User: A phenylalanine juts from a helix of the S23 ribosomal protein of the Microgenomates group, facing a designed nanobody.

The target is: MALNKFSRASDKLANLYRAAFYLAKGSNKVGLEFLDKSGITFEGLKTDNQISRLFWAEKILDEYLKLKQNGKQK

The starting nanobody is: QVQLVESGGGLVQAGGSLRLSCAASGSISSDNAMGWYRQAPGKQRELVAAILPSGRLNYADSVKGRFTISRDNAKNTVYLQMNSLKPGDTAVYYCNLVMSDSSDYYEYWGQGTQVTVSS

In silico complex, binder last:
Amino acid sequence: MALNKFSRASDKLANLYRAAFYLAKGSNKVGLEFLDKSGITFEGLKTDNQISRLFWAEKILDEYLKLKQNGKQK
Amino acid sequence: QVQLVESGGGLVQAGGSLRLSCAASGSISSDNAMGWYRQAPGKQRELVAAILPSGRLNYADSVKGRFTISRDNAKNTVYLQMNSLKPGDTAVYYCNLVMSDSSDYYEYWGQGTQVTVSS
């Protein structure tokens, strides 16, 4: 992989997607680590139970889709 | 300001069916998830089923194919149809609602309804 396969904006976007994926799987620690790496914060985020993790995973995925659609990935 | 009222629990023989209802009242954002947890004596509370804001469904492996979660958005009511019940389904079932409203996050729990499955 010649270039770190993802640009910095692409890395942030990929980390946002991974955050949603792992939170939805119930891998709370891993999901939150990817969310931190994404640089995106969600006010009021709490992941203490599975429905809350699923709820926030959906909101994170919505943000991913919004940013991907707008082409703004920094 | 949101109240959850559960109903439909009770005693049933193995192989039977029950339908739980959870009616939410108050100021409820359309951006919400609702679902059911259960807790048997001496065990940790576990997720049974959830409906997400998108309508996506989530089930515990132990209930897939036997339980069906659904929602009536007009009534802000979630249902859990429980078929082919087993003694291992015996627990207190709790309704949960989480929602986001203007950057605030809210979480509400029902009081619980007992489900007892006799062999």
């Amino acid at each position: 992989m010649a270039l770190n396969k993802f640009s910095r904006a692409s890395d942030k976007l990929a980390n946002l997607y991974r955050a949603a994926f792992y939170l939805a799987k119930g891998s709370n620690k891993v999901g939150l680590e990817f969310l931190d790496k994404s640089g995106i914060t969600f006010e009021g985020l709490k992941t203490d139970n599975q429905i809350s993790r699923l709820f926030w995973a959906e909101k994170i995925l919505d943000e991913y889709l919004k940013l991907k659609q707008n082409g703004k990935q920094k | 300001q949101v109240q959850l009222v559960e109903s439909g629990g009770g005693l049933v023989q193995a192989g039977g069916s029950l339908r739980l209802s959870c009616a939410a009242s108050g100021s409820i954002s359309s951006d919400n998830a609702m679902g059911w947890y259960r807790q048997a004596p001496g065990k940790q509370r576990e997720l049974v089923a959830a409906i997400l804001p998108s309508g996506r469904l989530n089930y515990a492996d132990s209930v897939k194919g036997r339980f069906t979660i659904s929602r009536d958005n007009a009534k802000n009511t979630v249902y859990l149809q429980m078929n082919s019940l087993k003694p291992g389904d015996t627990a207190v079932y709790y309704c949960n609602l989480v929602m986001s409203d203007s950057s605030d996050y809210y979480e509400y729990w029902g009081q619980g309804t007992q489900v007892t499955v006799s062999s």

How do they meet?

Expert: Every structure and binding outcome here is a computed prediction, not a measurement. Numbering runs sequentially along each chain, without an antibody scheme.

That phenylalanine, target Phe55, touches binder Asp31, Ala33, Pro53, Val98 and Ser100. Target Ile51 nestles among binder Tyr37, Leu47, Ala50, Asn96 and Val98, while target Asn49 and Glu58 provide hydrogen bonds.

User: What does p.Asp31Asn/p.Ser54Asn/p.Tyr105Ile do as a first step?

Expert: It is predicted to weaken binding greatly. Originally, binder Asp31 forms a salt bridge with target Lys59, Ser54 hydrogen-bonds to target Glu58, and Tyr105 lies against target Gly44, Lys46, Ser52 and Trp56. The variant has no reliable pose, and the substitutions' effects cannot be separated.

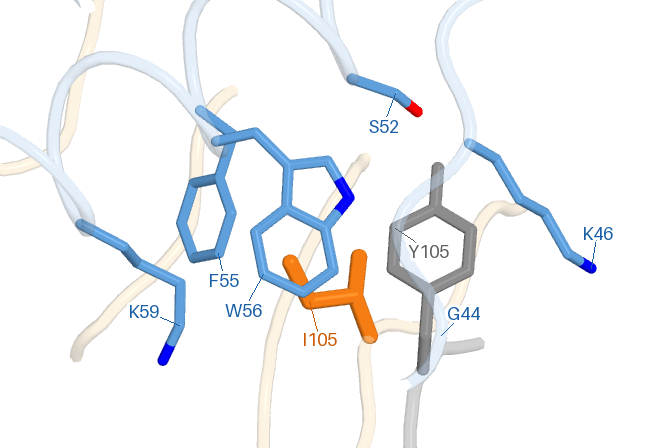
Here p.Tyr105Ile appears near target Lys46, Ser52 and Trp56, with the old side chain gray, the new orange and target residues blue. In every panel, a dashed line is a polar contact in that particular model; a bond that most other predictions lack is treated as absent in the text.

User: And p.Leu52Ile/p.Ser103Pro?

Expert: Computed binding goes down. Binder Leu52 in CDR2 rests against target Leu54 and Glu58, while Ser103 in CDR3 has no lasting partner. The variant's placement is uncertain, but branching nearer the backbone or a stiffer loop might spoil the fit.

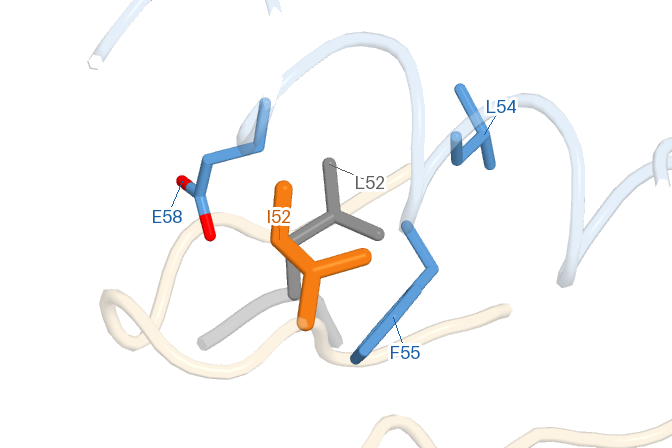
The p.Leu52Ile substitution is shown with target Leu54, Phe55 and Glu58.

User: What about p.Leu57Thr?

Expert: This is predicted to strengthen binding, and it carries forward. Neither leucine nor the smaller, polar threonine steadily touches the target from this CDR2 position, so contacts do not explain the gain.

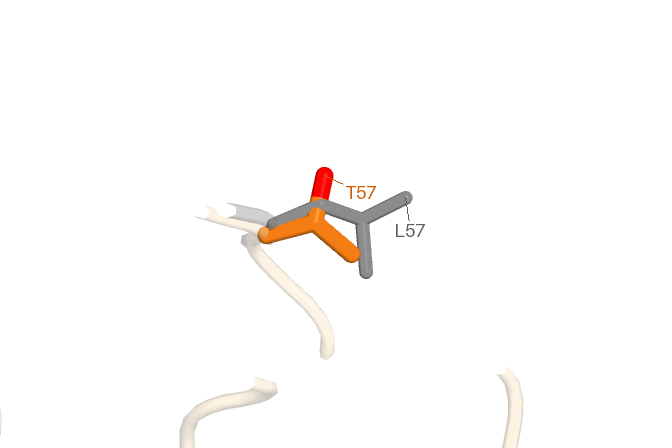
No target residue is close enough to draw beside p.Leu57Thr.

User: What happens on adding p.Ser100Ile?

Expert: The design is less likely to bind, by the model. Serine in CDR3 touches target Phe55, and isoleucine also reaches Trp56 and Lys59. The broader contact brings no benefit, for reasons that are unclear.

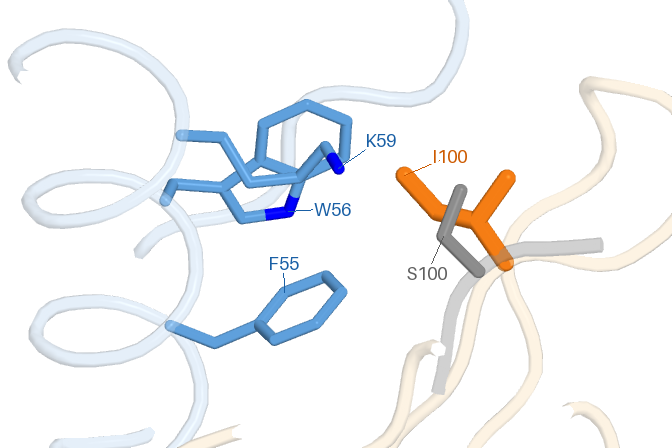
Target Phe55, Trp56 and Lys59 appear around p.Ser100Ile.

User: How does p.Ser103Gly/p.Asp104Arg fare?

Expert: Computed binding goes up, making this the best design so far. Binder position 103 only grazes target Glu43 and Gly44 before and after, and position 104 has no steady partner. Glycine's flexibility or a positive charge near that glutamate might help.

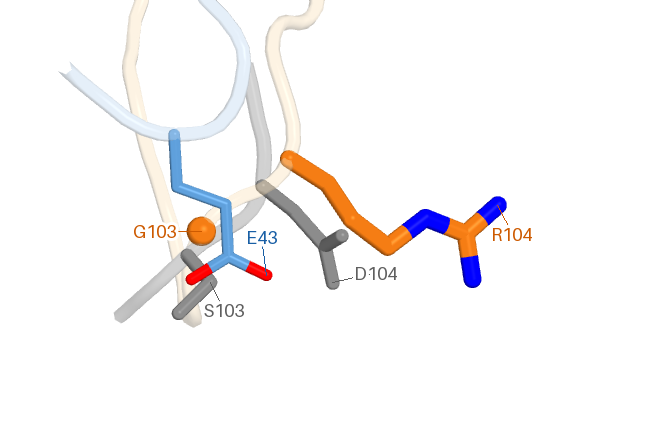
The pair p.Ser103Gly/p.Asp104Arg is drawn with target Glu43.

User: And p.Asn58Val/p.Met99Phe?

Expert: Predicted binding is essentially unchanged, so neither is kept. Valine meets target Leu54 as asparagine does, and binder position 99 still only brushes target Phe55. Binder Asp31 loses its contact with that ring. The more hydrophobic side chains find no new partners.

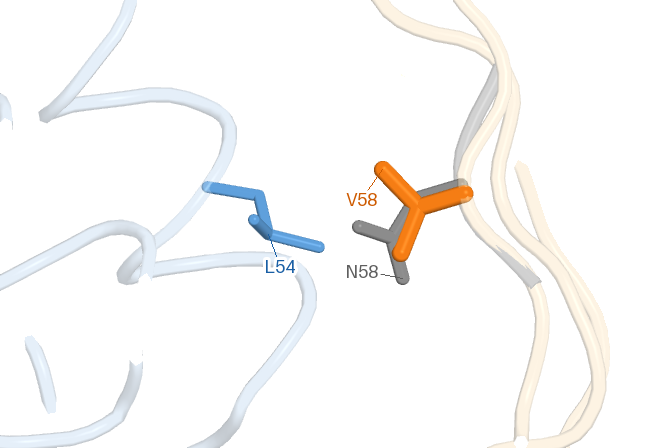
Target Leu54 is shown beside p.Asn58Val.

User: What comes of p.Ala33Phe/p.Ser100Ala?

Expert: It is predicted to destabilize the complex severely. In the best design so far, binder Ala33 sits against target Phe55, and Ser100 against target Phe55 and Trp56. No dependable pose emerges afterward. A ring replacing the methyl at position 33 may crowd the helix, though this step does not isolate it.

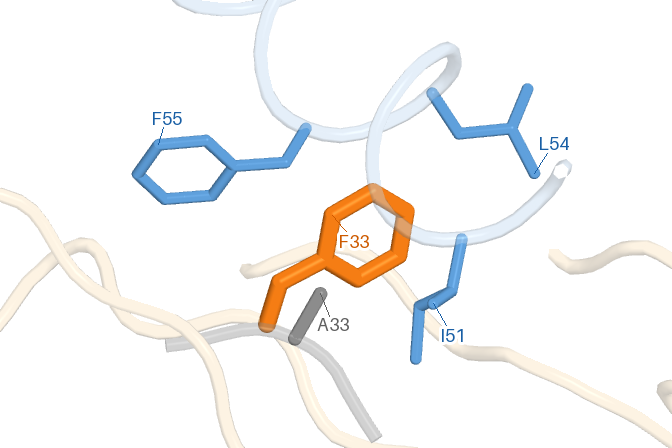
The view shows p.Ala33Phe with target Ile51, Leu54 and Phe55.

User: What about p.Asn32Gly/p.Arg56Val/p.Gly103Ser?

Expert: Together they are predicted to weaken binding. Binder position 32 still skims target Phe55, but position 56 loses its faint touch on target Glu58, and position 103 its touch on target Gly44. Binder Asp31 also slips off target Phe55. Altered loop flexibility or the lost positive charge could contribute.

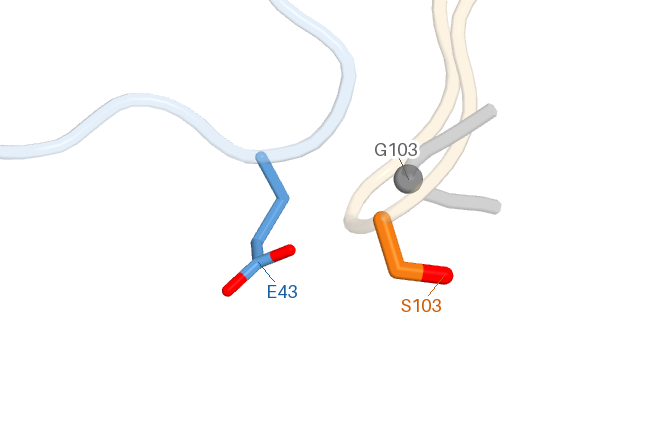
Target Glu43 accompanies p.Gly103Ser.

User: And p.Leu52Ile/p.Ser54Asp?

Expert: Computed binding drops sharply. Binder Leu52 and Ser54 normally both engage target Glu58, and the variant cannot be placed reliably. Aspartate swaps a hydrogen-bond donor for a negative charge, which plausibly repels the glutamate.

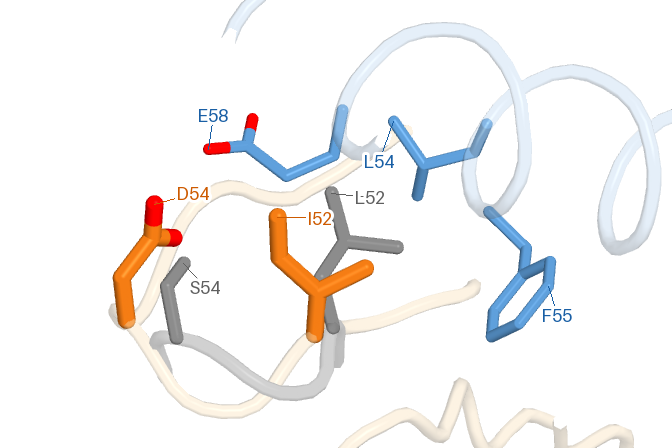
The pair p.Leu52Ile/p.Ser54Asp appears with target Leu54, Phe55 and Glu58.

User: What does p.Ser100Ile do in the current background?

Expert: Computed binding stays about level, and serine remains. Isoleucine keeps the contacts with target Phe55 and Trp56 and adds Gly44, while binder Tyr105 loses target Trp56. The gain and loss may cancel.

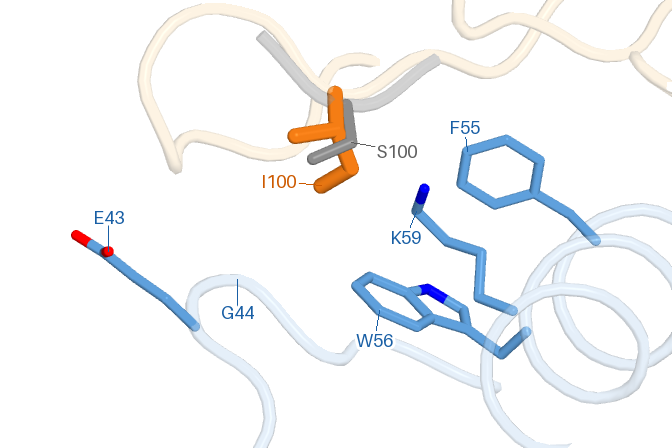
Here p.Ser100Ile is shown with target Gly44, Phe55 and Trp56.

User: And p.Tyr106Phe?

Expert: The design is about as likely to bind, by the model, so tyrosine stays. With or without its hydroxyl, this CDR3 ring makes no persistent target contact.

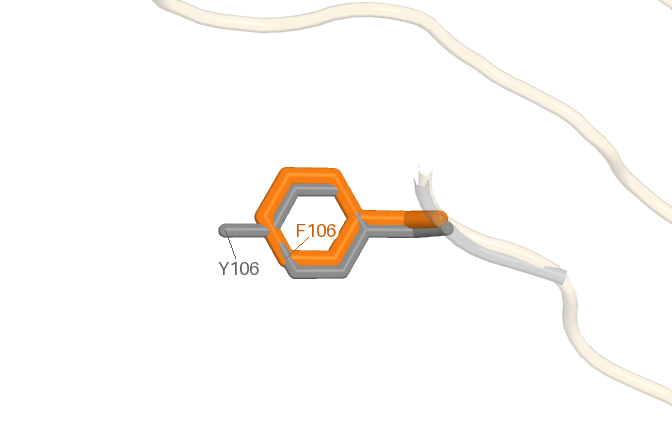
The p.Tyr106Phe substitution has no target residue near enough to draw.

User: How about p.Asp31Pro/p.Val98Pro/p.Ser100Ala?

Expert: This step is predicted to stabilize the complex, and all three substitutions carry forward. Binder Pro31 in CDR1 keeps target Phe55 but gives up the salt bridge to Lys59. Binder Pro98 retains target Ile51 and trades Phe55 for Asn49 and Ser52, while binder Ala100 touches only target Trp56.

Nearby, binder Asn96 gains a hydrogen bond to target Asn49, although binder Tyr37 and Tyr105 lose packing against target Asn49 and Trp56, respectively. The prolines may hold the loops in a suitable shape, but no single substitution can take the credit.

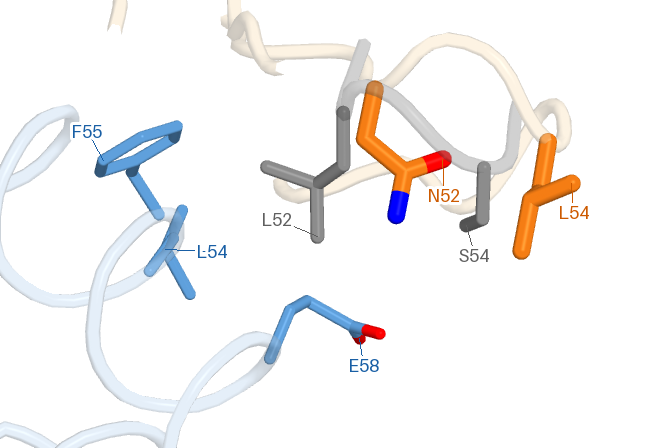
Target Asn49, Ile51, Ser52, Phe55 and Trp56 appear around p.Val98Pro/p.Ser100Ala.

User: What follows from p.Leu52Thr/p.Ser54Asn/p.Asn96Ser?

Expert: The nanobody is far less likely to bind, by the model. It adopts a different pose, with Thr52 and Asn54 hydrogen-bonding to target Glu58 and Thr52 touching target Leu61. Binder position 96 leaves target Asn49 and Ile51 and merely grazes Lys68. Bonding to the glutamate apparently cannot make up for the lost arrangement.

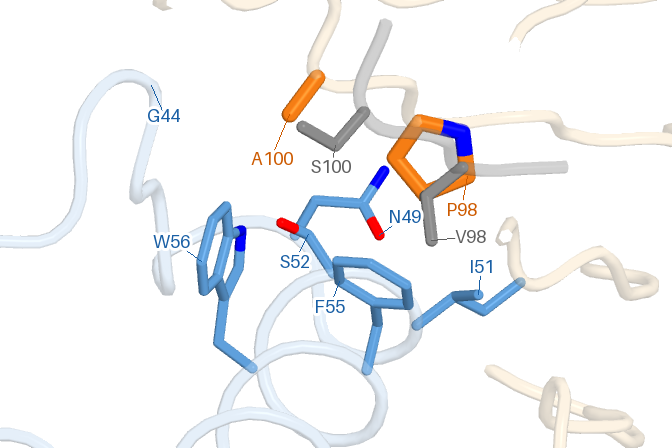
With the old binder laid onto the new pose, p.Leu52Thr/p.Ser54Asn appears near target Glu58, Leu61 and Leu65.

User: And p.Pro98Val/p.Gly103Thr/p.Arg104Asp?

Expert: Computed binding falls steeply. Binder Val98 returns to target Ile51 and Phe55, and binder Asn96 loses its bond to target Asn49. Binder Thr103 still skims the target, while Asp104 loses arginine's faint touch on target Gly44. Binder Ala100 gains target Phe55, and Tyr105 gains target Gly44 and a hydrogen bond to Ser52, evidently without compensating.

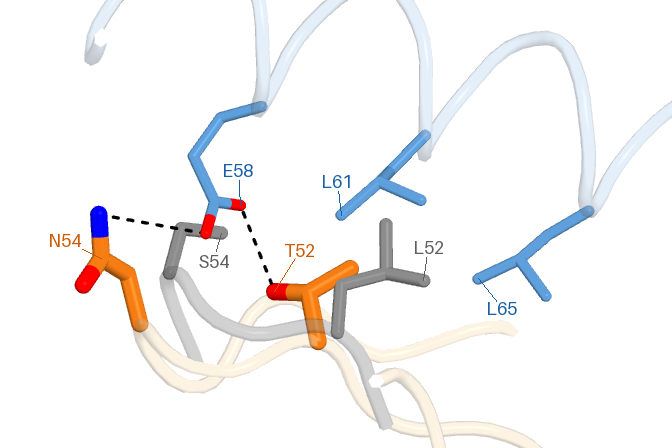
The p.Pro98Val substitution is drawn with target Asn49, Ile51, Ser52 and Phe55.

User: What does p.Asn32Ala/p.Leu52Tyr/p.Asn96Tyr do?

Expert: It is predicted to destabilize the complex greatly. The pose changes: binder Ala32 meets target Tyr17, Phe21 and Leu61; binder Tyr52 meets target Glu58, Leu61, Asp62 and Leu65; and binder Tyr96 abandons target Asn49 and Ile51 for Tyr64, Leu65 and Lys68. The new rings may be too bulky for the original fit.

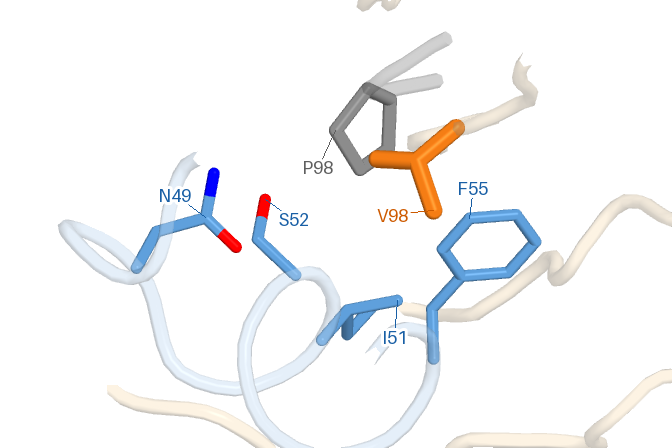
Target Tyr17, Phe21, Glu58, Leu61 and Asp62 appear with p.Asn32Ala/p.Leu52Tyr, the old binder overlaid on the new pose.

User: How does p.Pro31Asp/p.Gly103Ser fare?

Expert: These reversions are predicted to weaken binding substantially. Binder Asp31 regains the salt bridge to target Lys59 but loses Phe55. Binder Ser103 has no steady contact, and Ala100 leaves target Trp56. Packing and loop shape may matter more here than the charge pair.

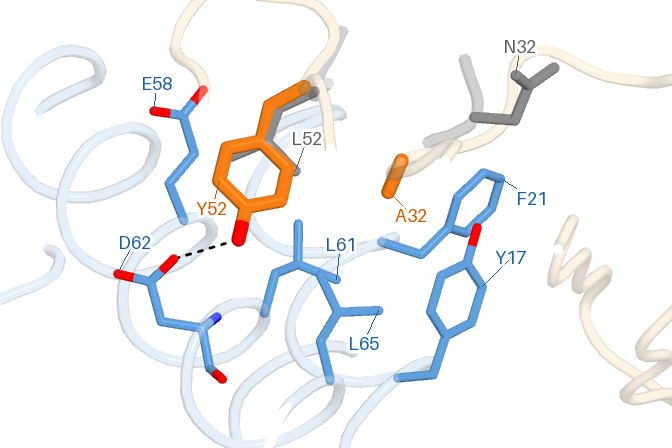
Target Phe55 and Lys59 are shown beside p.Pro31Asp.

User: And p.Gly103Phe?

Expert: Computed binding goes far down. Phenylalanine loses glycine's light touch on target Glu43 and Gly44, and binder Ala100 again loses target Trp56. This isolated substitution suggests that glycine permits a CDR3 shape that a bulky residue disrupts.

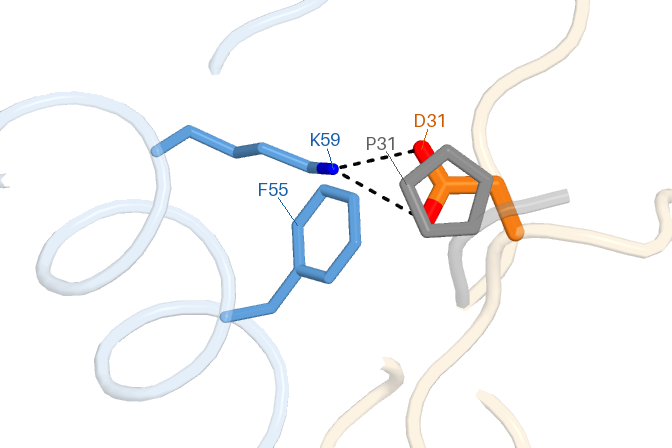
The old binder is laid onto the new pose for p.Gly103Phe, with no target residue close enough to draw.

User: What about p.Asn96Gln?

Expert: Binding becomes much less likely, by the model. Binder Asn96 hydrogen-bonds to target Asn49 and rests against Ile51, whereas glutamine yields no trustworthy pose. The same amide on a chain one carbon longer probably does not fit.

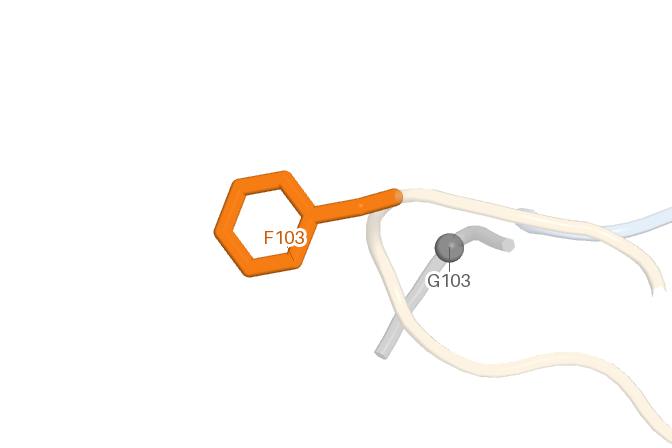
Hmm



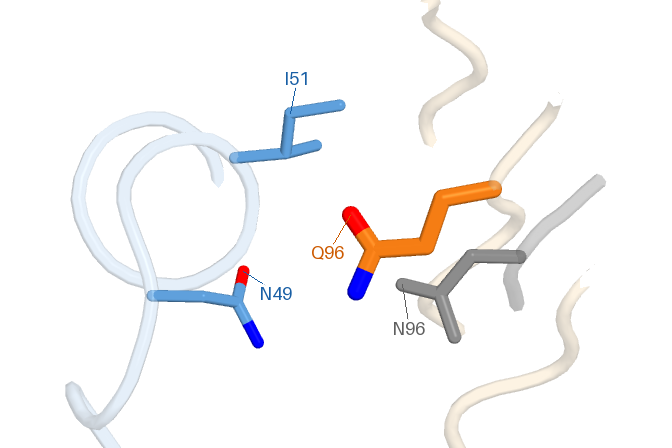
The p.Asn96Gln substitution appears with target Asn49 and Ile51.

User: Which design is best overall?

Expert: The one carrying p.Asp31Pro/p.Leu57Thr/p.Val98Pro/p.Ser100Ala/p.Ser103Gly/p.Asp104Arg, whose computed binding is far above the start's, with a confidently modelled interface.

Its sequence is: QVQLVESGGGLVQAGGSLRLSCAASGSISSPNAMGWYRQAPGKQRELVAAILPSGRTNYADSVKGRFTISRDNAKNTVYLQMNSLKPGDTAVYYCNLPMADSGRYYEYWGQGTQVTVSS

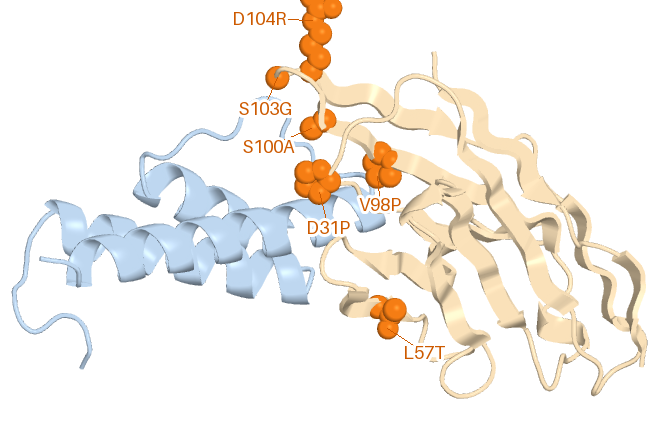
The whole final complex shows the target pale blue, the binder pale orange and side chains that differ from the start as orange spheres.

User: What does this target want from a binder?

Expert: The predictions favor compact, nonpolar side chains around the target's hydrophobic patch: binder Pro31, Ala33 and Pro53 on target Phe55, binder Ala50 and Pro98 on target Ile51, and binder Ala100 on target Trp56. Framework Tyr37 and Leu47 also cover target Ile51, and binder Leu52 covers target Leu54.

They also favor well-placed hydrogen bonds, from binder Tyr37 and Asn96 to target Asn49 and from binder Ser54 to target Glu58. Binder Thr57, Gly103 and Arg104 accompany gains despite little contact.

They disfavor lengthening binder Asn96 or putting bulk at position 103. Less certainly, because those substitutions come in combinations, they disfavor a ring at binder position 33, replacing Leu52 or Ser54, and undoing either new proline.